# Substitutions in a minibinder against threonyl-tRNA synthetase 2

The target is threonyl-tRNA synthetase 2 (ThrRS) from Bacillaceae.

Target sequence: MNNYEGQFPLWLAPVQFKLLPIAAPHVEYAYKVKHELESQGYRVEVDDRIEKIGLKIREAEMLKVPYMAVIGDREVENESLAMRKHGKENIGTVSVKEAAVYLNKEMNSNRVD

Starting binder sequence: MSESEKVFLEIAKEYVDEIPEDEEPDFVAVVLYKQAYYLYRKEFGSVDGIDEEVMLEALKEYVEEKNAQ

All structures and binding effects described here are computed predictions; none has been measured.

## Trial 1: aspartate in place of Glu18

Aspartate in place of the binder's Glu18 is predicted to strengthen binding, and this variant becomes the current lead. The shorter acid in helix 1 keeps the salt bridge to target Lys52. Elsewhere, binder Tyr38 trades target Asp73 for Pro25, and binder Phe27 leaves target Val70. None of this clearly explains the gain.

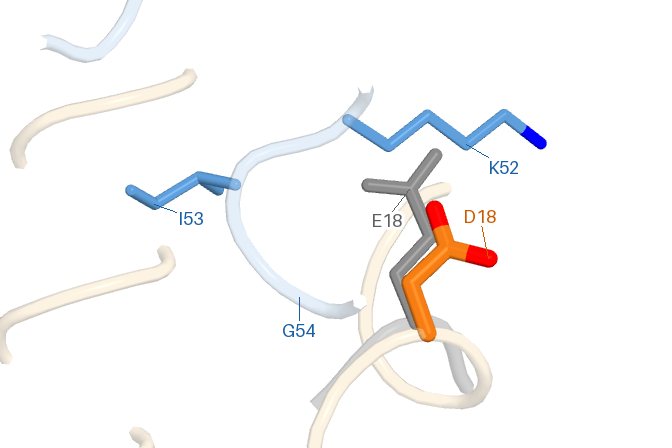
Aspartate in place of Glu18 beside target Lys52, with the old side chain gray, the new one orange and target residues blue. These views use one predicted model apiece and draw its polar contacts as dashes; the description keeps to bonds found in a majority of the models.

## Trial 2: methionines in place of Tyr38 and Arg41

Methionines in place of Tyr38 and Arg41, both in helix 2, are predicted to weaken binding greatly. In the current lead, the tyrosine rests against target Ala23, Pro25 and His26, while the arginine pairs with target Asp73 and Glu77. The variant cannot be placed reliably, and either loss could be responsible.

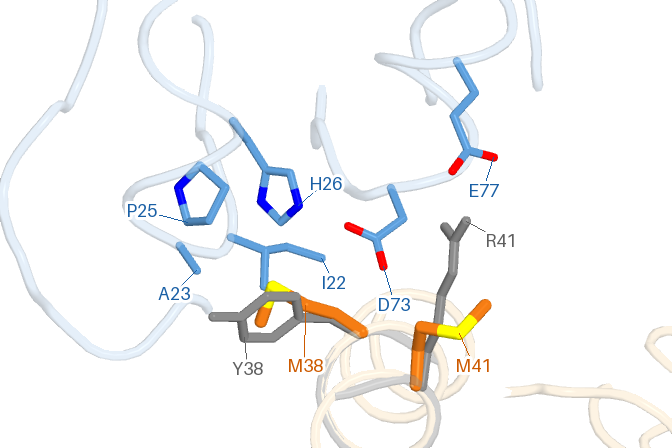
Methionines at 38 and 41, overlaid on the earlier pose near target Pro25, His26, Asp73 and Glu77.

## Trial 3: leucine in place of Asp18

Leucine in place of Asp18 is predicted to be very harmful. No dependable binding mode emerges. Leucine cannot reproduce the salt bridge to target Lys52, and a hydrocarbon probably suits this polar spot poorly.

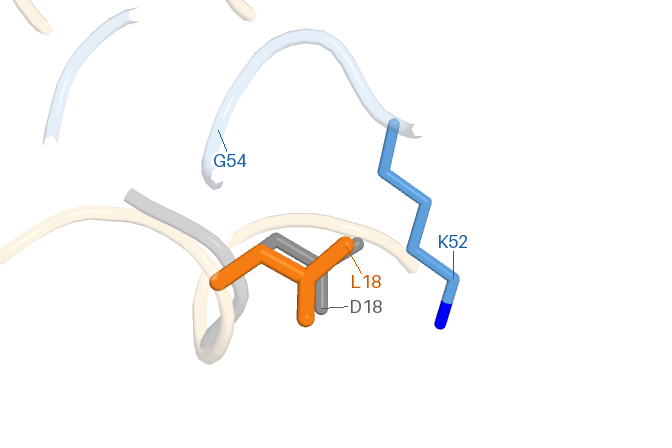
Leucine at 18, overlaid on the earlier pose beside target Lys52 and Gly54.

## Trial 4: lysine in place of Phe27

With lysine in place of Phe27, binding is predicted to weaken sharply. The ring, early in helix 2, lies against target Ile57, Arg84 and Asn90. The variant's placement is uncertain, but exchanging that packing for a positive charge near an arginine is plausibly costly.

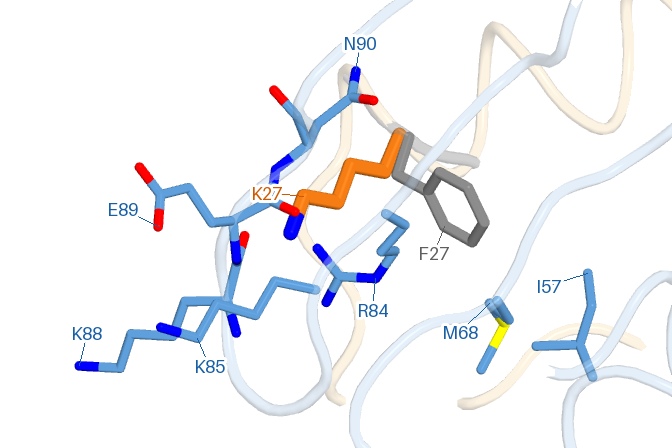
Lysine at 27, superimposed on the earlier pose among target Ile57, Arg84 and Asn90.

## Trial 5: phenylalanine in place of Tyr33

Phenylalanine in place of Tyr33 is predicted to weaken binding. The substitution removes a hydroxyl from helix 2, but either ring only grazes target Arg74, so the contacts leave the loss unexplained.

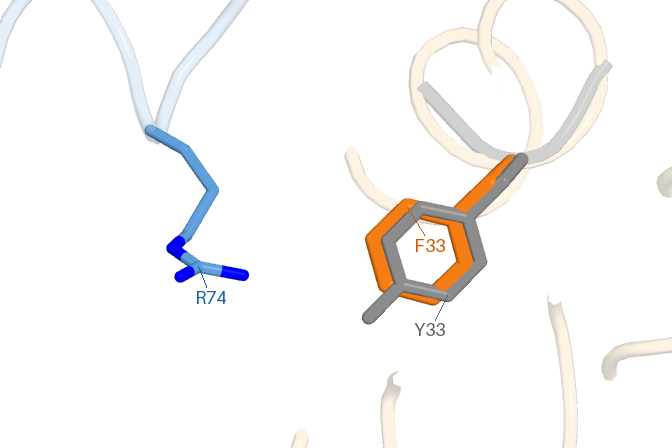
Phenylalanine at 33 beside target Arg74.

## Trial 6: lysine in place of Glu24, asparagine in place of Gln35

Together, lysine in place of Glu24 and asparagine in place of Gln35 are predicted to be very harmful. Loop residue 24 still meets target Lys88, now with a like charge. In helix 2, the shorter amide stays near target Ile22 but loses a faint contact with Ile53. Repulsion is a reasonable guess, though the two effects cannot be separated.

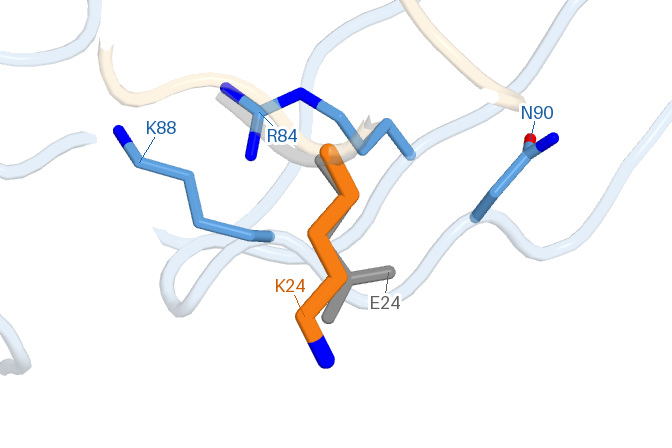
Lysine at 24 with target Arg84, Lys88 and Asn90.

## Trial 7: alanine in place of Phe27

Alanine in place of Phe27 is predicted to weaken binding severely. No convincing complex forms in the model. Since alanine adds no charge, losing the ring's bulk against target Ile57, Arg84 and Asn90 seems damaging in itself.

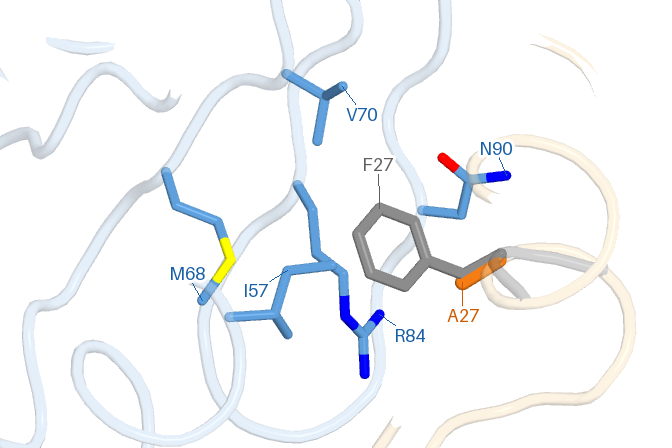
Alanine at 27, overlaid on the earlier pose near target Ile57, Val70 and Arg84.

## Trial 8: glutamate in place of Lys34

Glutamate in place of Lys34 is predicted to be harmful. The helix 2 lysine touches target Ala82 and forms a salt bridge with Glu75. Glutamate instead pairs with target Arg74 and reaches Ile22 and Val70, but remains beside Glu75. The new contacts apparently fail to repay turning that attraction into repulsion.

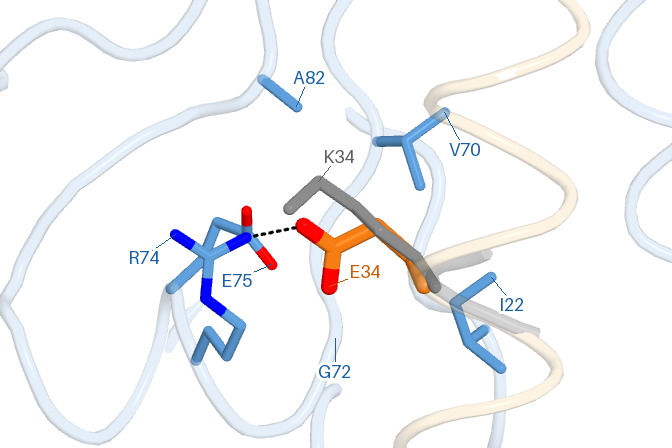
Glutamate at 34 among target Ile22, Val70, Arg74 and Glu75.

## Trial 9: glycine in place of Glu23

Glycine in place of Glu23 is predicted to be harmless, without displacing the current lead. The loop gives up a salt bridge to target Arg84 but also escapes the like charge of target Glu61, and these effects may cancel.

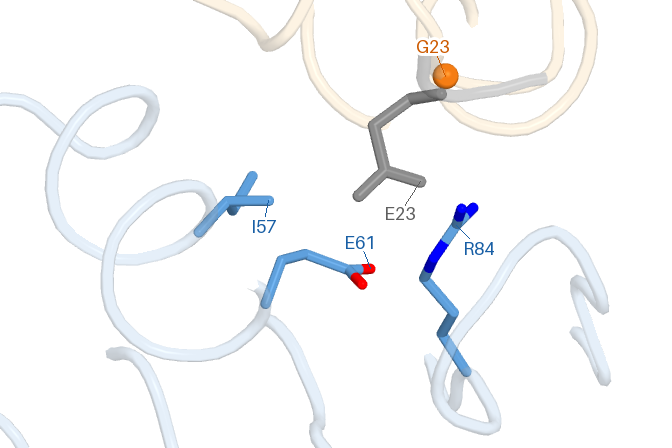
Glycine at 23 near target Glu61 and Arg84.

## Trial 10: lysine in place of Glu52

Binding is predicted to weaken with lysine in place of Glu52. The glutamate reaches from helix 3 to pair with target Arg74, whereas lysine finds no lasting partner, suggesting that this salt bridge contributes.

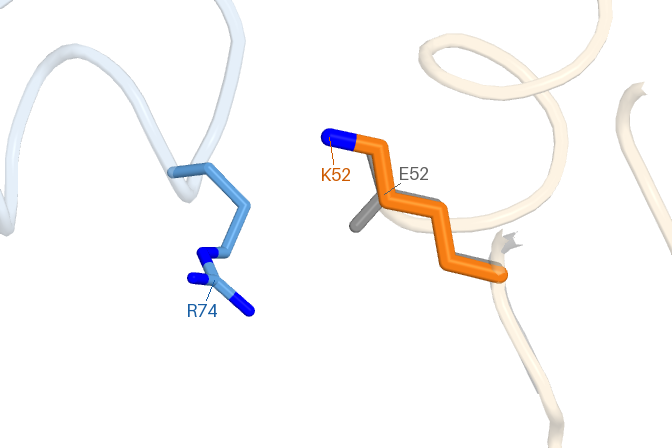
Lysine at binder position 52, shown with target Arg74.

## Trial 11: proline in place of Asp26

Proline in place of Asp26 is predicted to leave binding about unchanged and is not kept. Only a glancing contact with target Asn90 disappears, so the aspartate probably adds little to the interface.

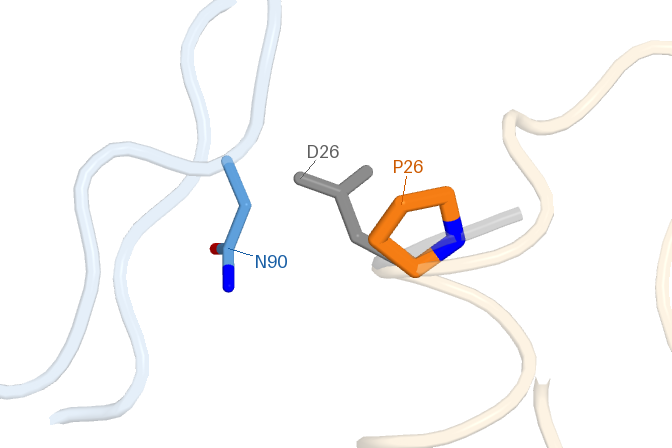
Proline at 26, shown with target Asn90.

## Trial 12: arginine in place of Val30, aspartate in place of Lys34

Arginine in place of Val30, combined with aspartate in place of Lys34, is predicted to strengthen binding, and both enter the current lead. Valine only skims target Asn90, whereas arginine takes over the lysine's contact with target Ala82. The aspartate meets target Ile22 but sits near Glu75, with the old salt bridge gone. Binder Phe27 also regains target Val70.

Arginine, one helical turn away, may supply the positive charge that was missing with glutamate alone at 34. Neither substitution is tested separately, however, so the gain belongs to the pair.

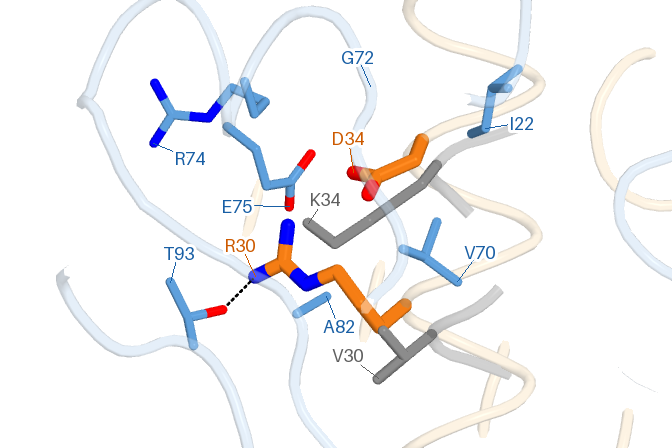
Arginine at 30 and aspartate at 34 with target Ile22, Glu75 and Ala82.

## Trial 13: glutamine in place of Asp18

Glutamine in place of Asp18 is predicted to be neutral, so aspartate stays. In the current lead, the acid only brushes target Lys52 and its neighbors. Glutamine settles against target Lys52 and Gly54 and hydrogen-bonds to the backbone of Ile53 and Gly54. Polarity may therefore matter more here than charge.

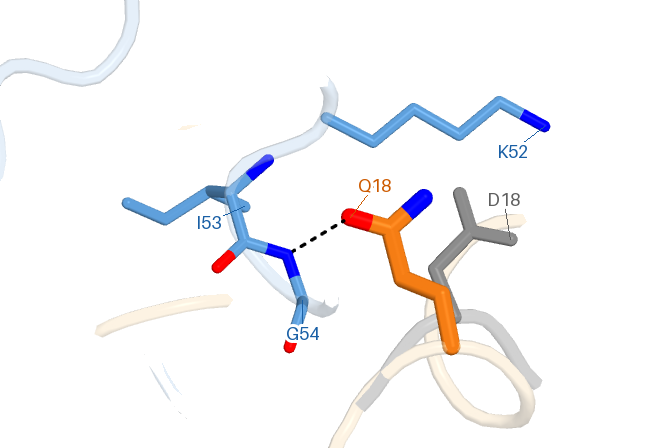
Glutamine at 18 beside target Lys52, Ile53 and Gly54.

## Trial 14: proline in place of Val31

Proline in place of Val31 is predicted to weaken binding greatly. Valine fits against target Ile53, Ile57 and Val70, of which proline retains only Ile57. Binder Phe27 and Arg30 lose contacts too, while binder residues 15, 17 and 18 gain some. Proline may distort helix 2 and shift the whole binder.

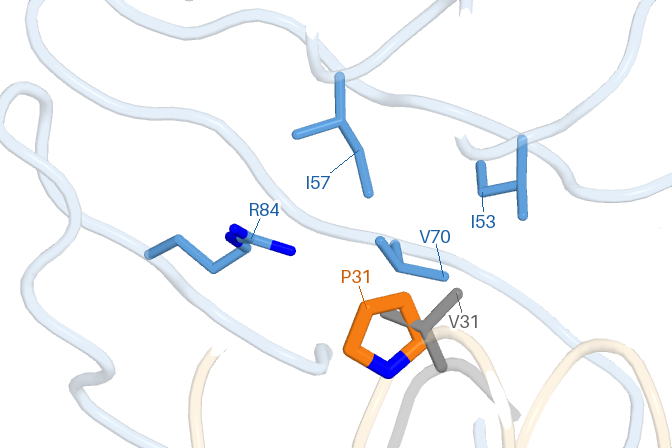
Proline at 31 with target Ile53, Ile57 and Val70.

## Trial 15: tyrosine in place of Pro20

Little change in binding is predicted for tyrosine in place of Pro20, and proline is retained. This loop position keeps target Arg58 while exchanging Ile57 for Lys88, apparently an even trade.

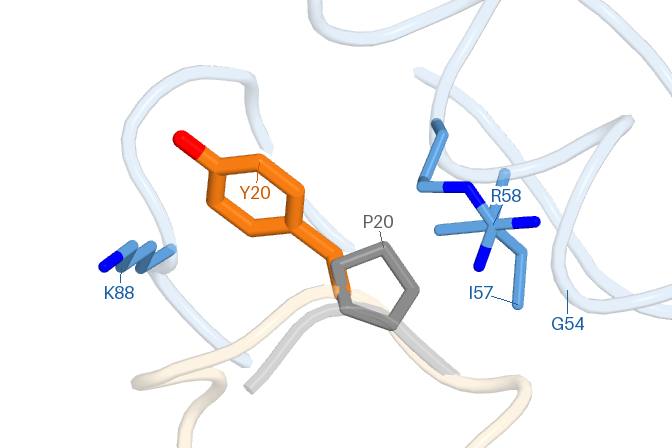
Tyrosine at 20 among target Ile57, Arg58 and Lys88.

## Trial 16: proline in place of Asp18, leucine in place of Gln35

Proline in place of Asp18 together with leucine in place of Gln35 is predicted to be very harmful. Residue 18 gains a backbone hydrogen bond to target Arg58, and leucine sits more firmly on target Ile22, so the contacts do not account for the loss. Proline could disturb helix 1, but either substitution may be at fault.

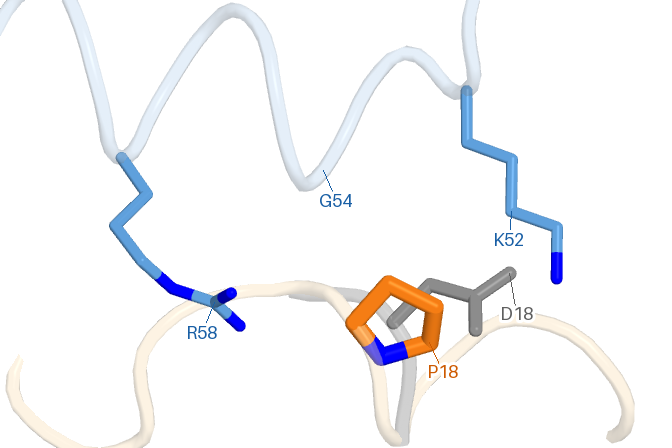
Proline at 18 near target Lys52, Gly54 and Arg58.

## Trial 17: glutamate in place of Gln35

Glutamate in place of Gln35 is predicted to be harmless but is not carried forward. These similarly shaped side chains both make only light contact with target Ile22 and Ile53, perhaps too little for the charge to matter.

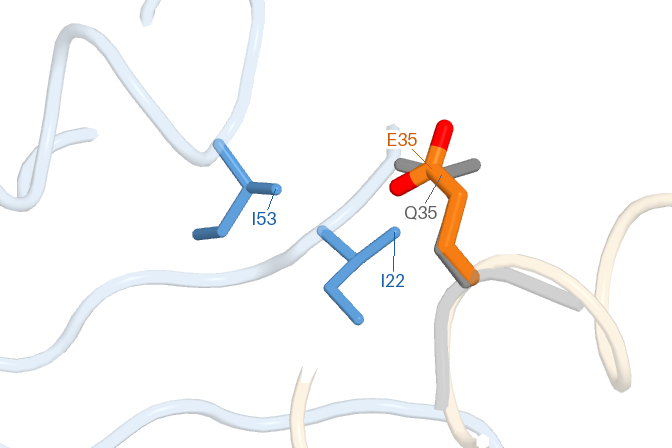
Glutamate at 35 near target Ile22 and Ile53.

## Trial 18: proline in place of Phe27

With proline in place of Phe27, binding is predicted to weaken drastically. Proline keeps target Asn90 but loses Ile57, Val70 and Arg84, and the salt bridge from binder Glu23 to target Arg84 also goes. As with lysine and alanine, the missing ring is the likely cause.

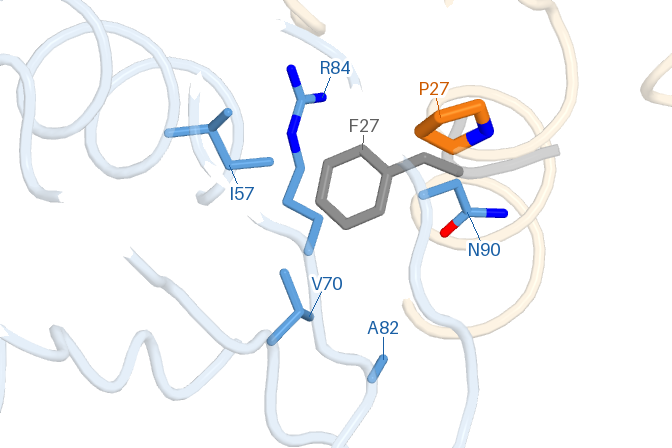
Proline at 27 with target Ile57, Val70, Arg84 and Asn90.

## Trial 19: phenylalanine in place of Tyr33

Phenylalanine in place of Tyr33, now alongside Arg30 and Asp34, is predicted to be helpful and is kept. Tyrosine leans on target Arg74 in this background. Phenylalanine loosens that contact, while binder Gln35 closes onto target Ile22. The same substitution is predicted to be harmful in trial 5, so its effect appears to depend on residues 30 and 34, though the contacts offer no clear mechanism.

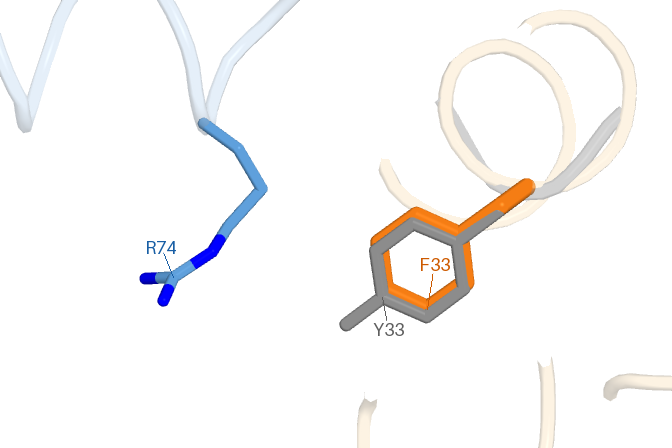
Phenylalanine at 33, shown with target Arg74.

## The resulting design

The best design carries Asp18, Arg30, Phe33 and Asp34, and is predicted to bind far more strongly than the starting binder, with a confidently modelled interface.

Final sequence: MSESEKVFLEIAKEYVDDIPEDEEPDFVARVLFDQAYYLYRKEFGSVDGIDEEVMLEALKEYVEEKNAQ

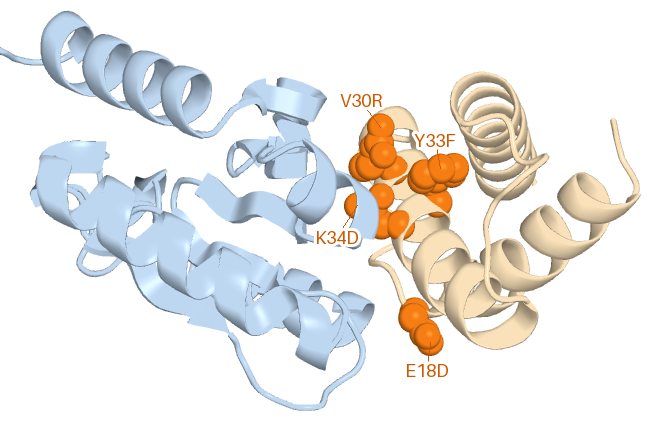
The final complex, with the target pale blue, the binder pale orange and side chains that differ from the start as orange spheres.

## What this target wants from a binder

The predictions favor an interface built on helix 2, with a large aromatic side chain at binder position 27 against target Ile57, Val70, Arg84 and Asn90, and a compact hydrophobic one at 31 against target Ile53 and Ile57. Farther along, they favor keeping binder Tyr38 and Arg41, tested only together, facing target Pro25 and Glu77 respectively.

Among the charged residues, the favored arrangement pairs binder Arg30 with Asp34, the arginine forming a salt bridge with target Glu75 in the final model. It also keeps an acid at binder position 52 for target Arg74. Phenylalanine at 33 is favored only in the background with Arg30 and Asp34. Position 18 does best with aspartate or glutamine, while 20, 23, 26 and 35 each tolerate the single substitution tried.

The predictions argue against removing the ring at binder position 27, and against proline at 31, leucine at 18, lysine at 52 or glutamate alone at 34. They also disfavor Lys24 with Asn35, and Pro18 with Leu35, though only as pairs.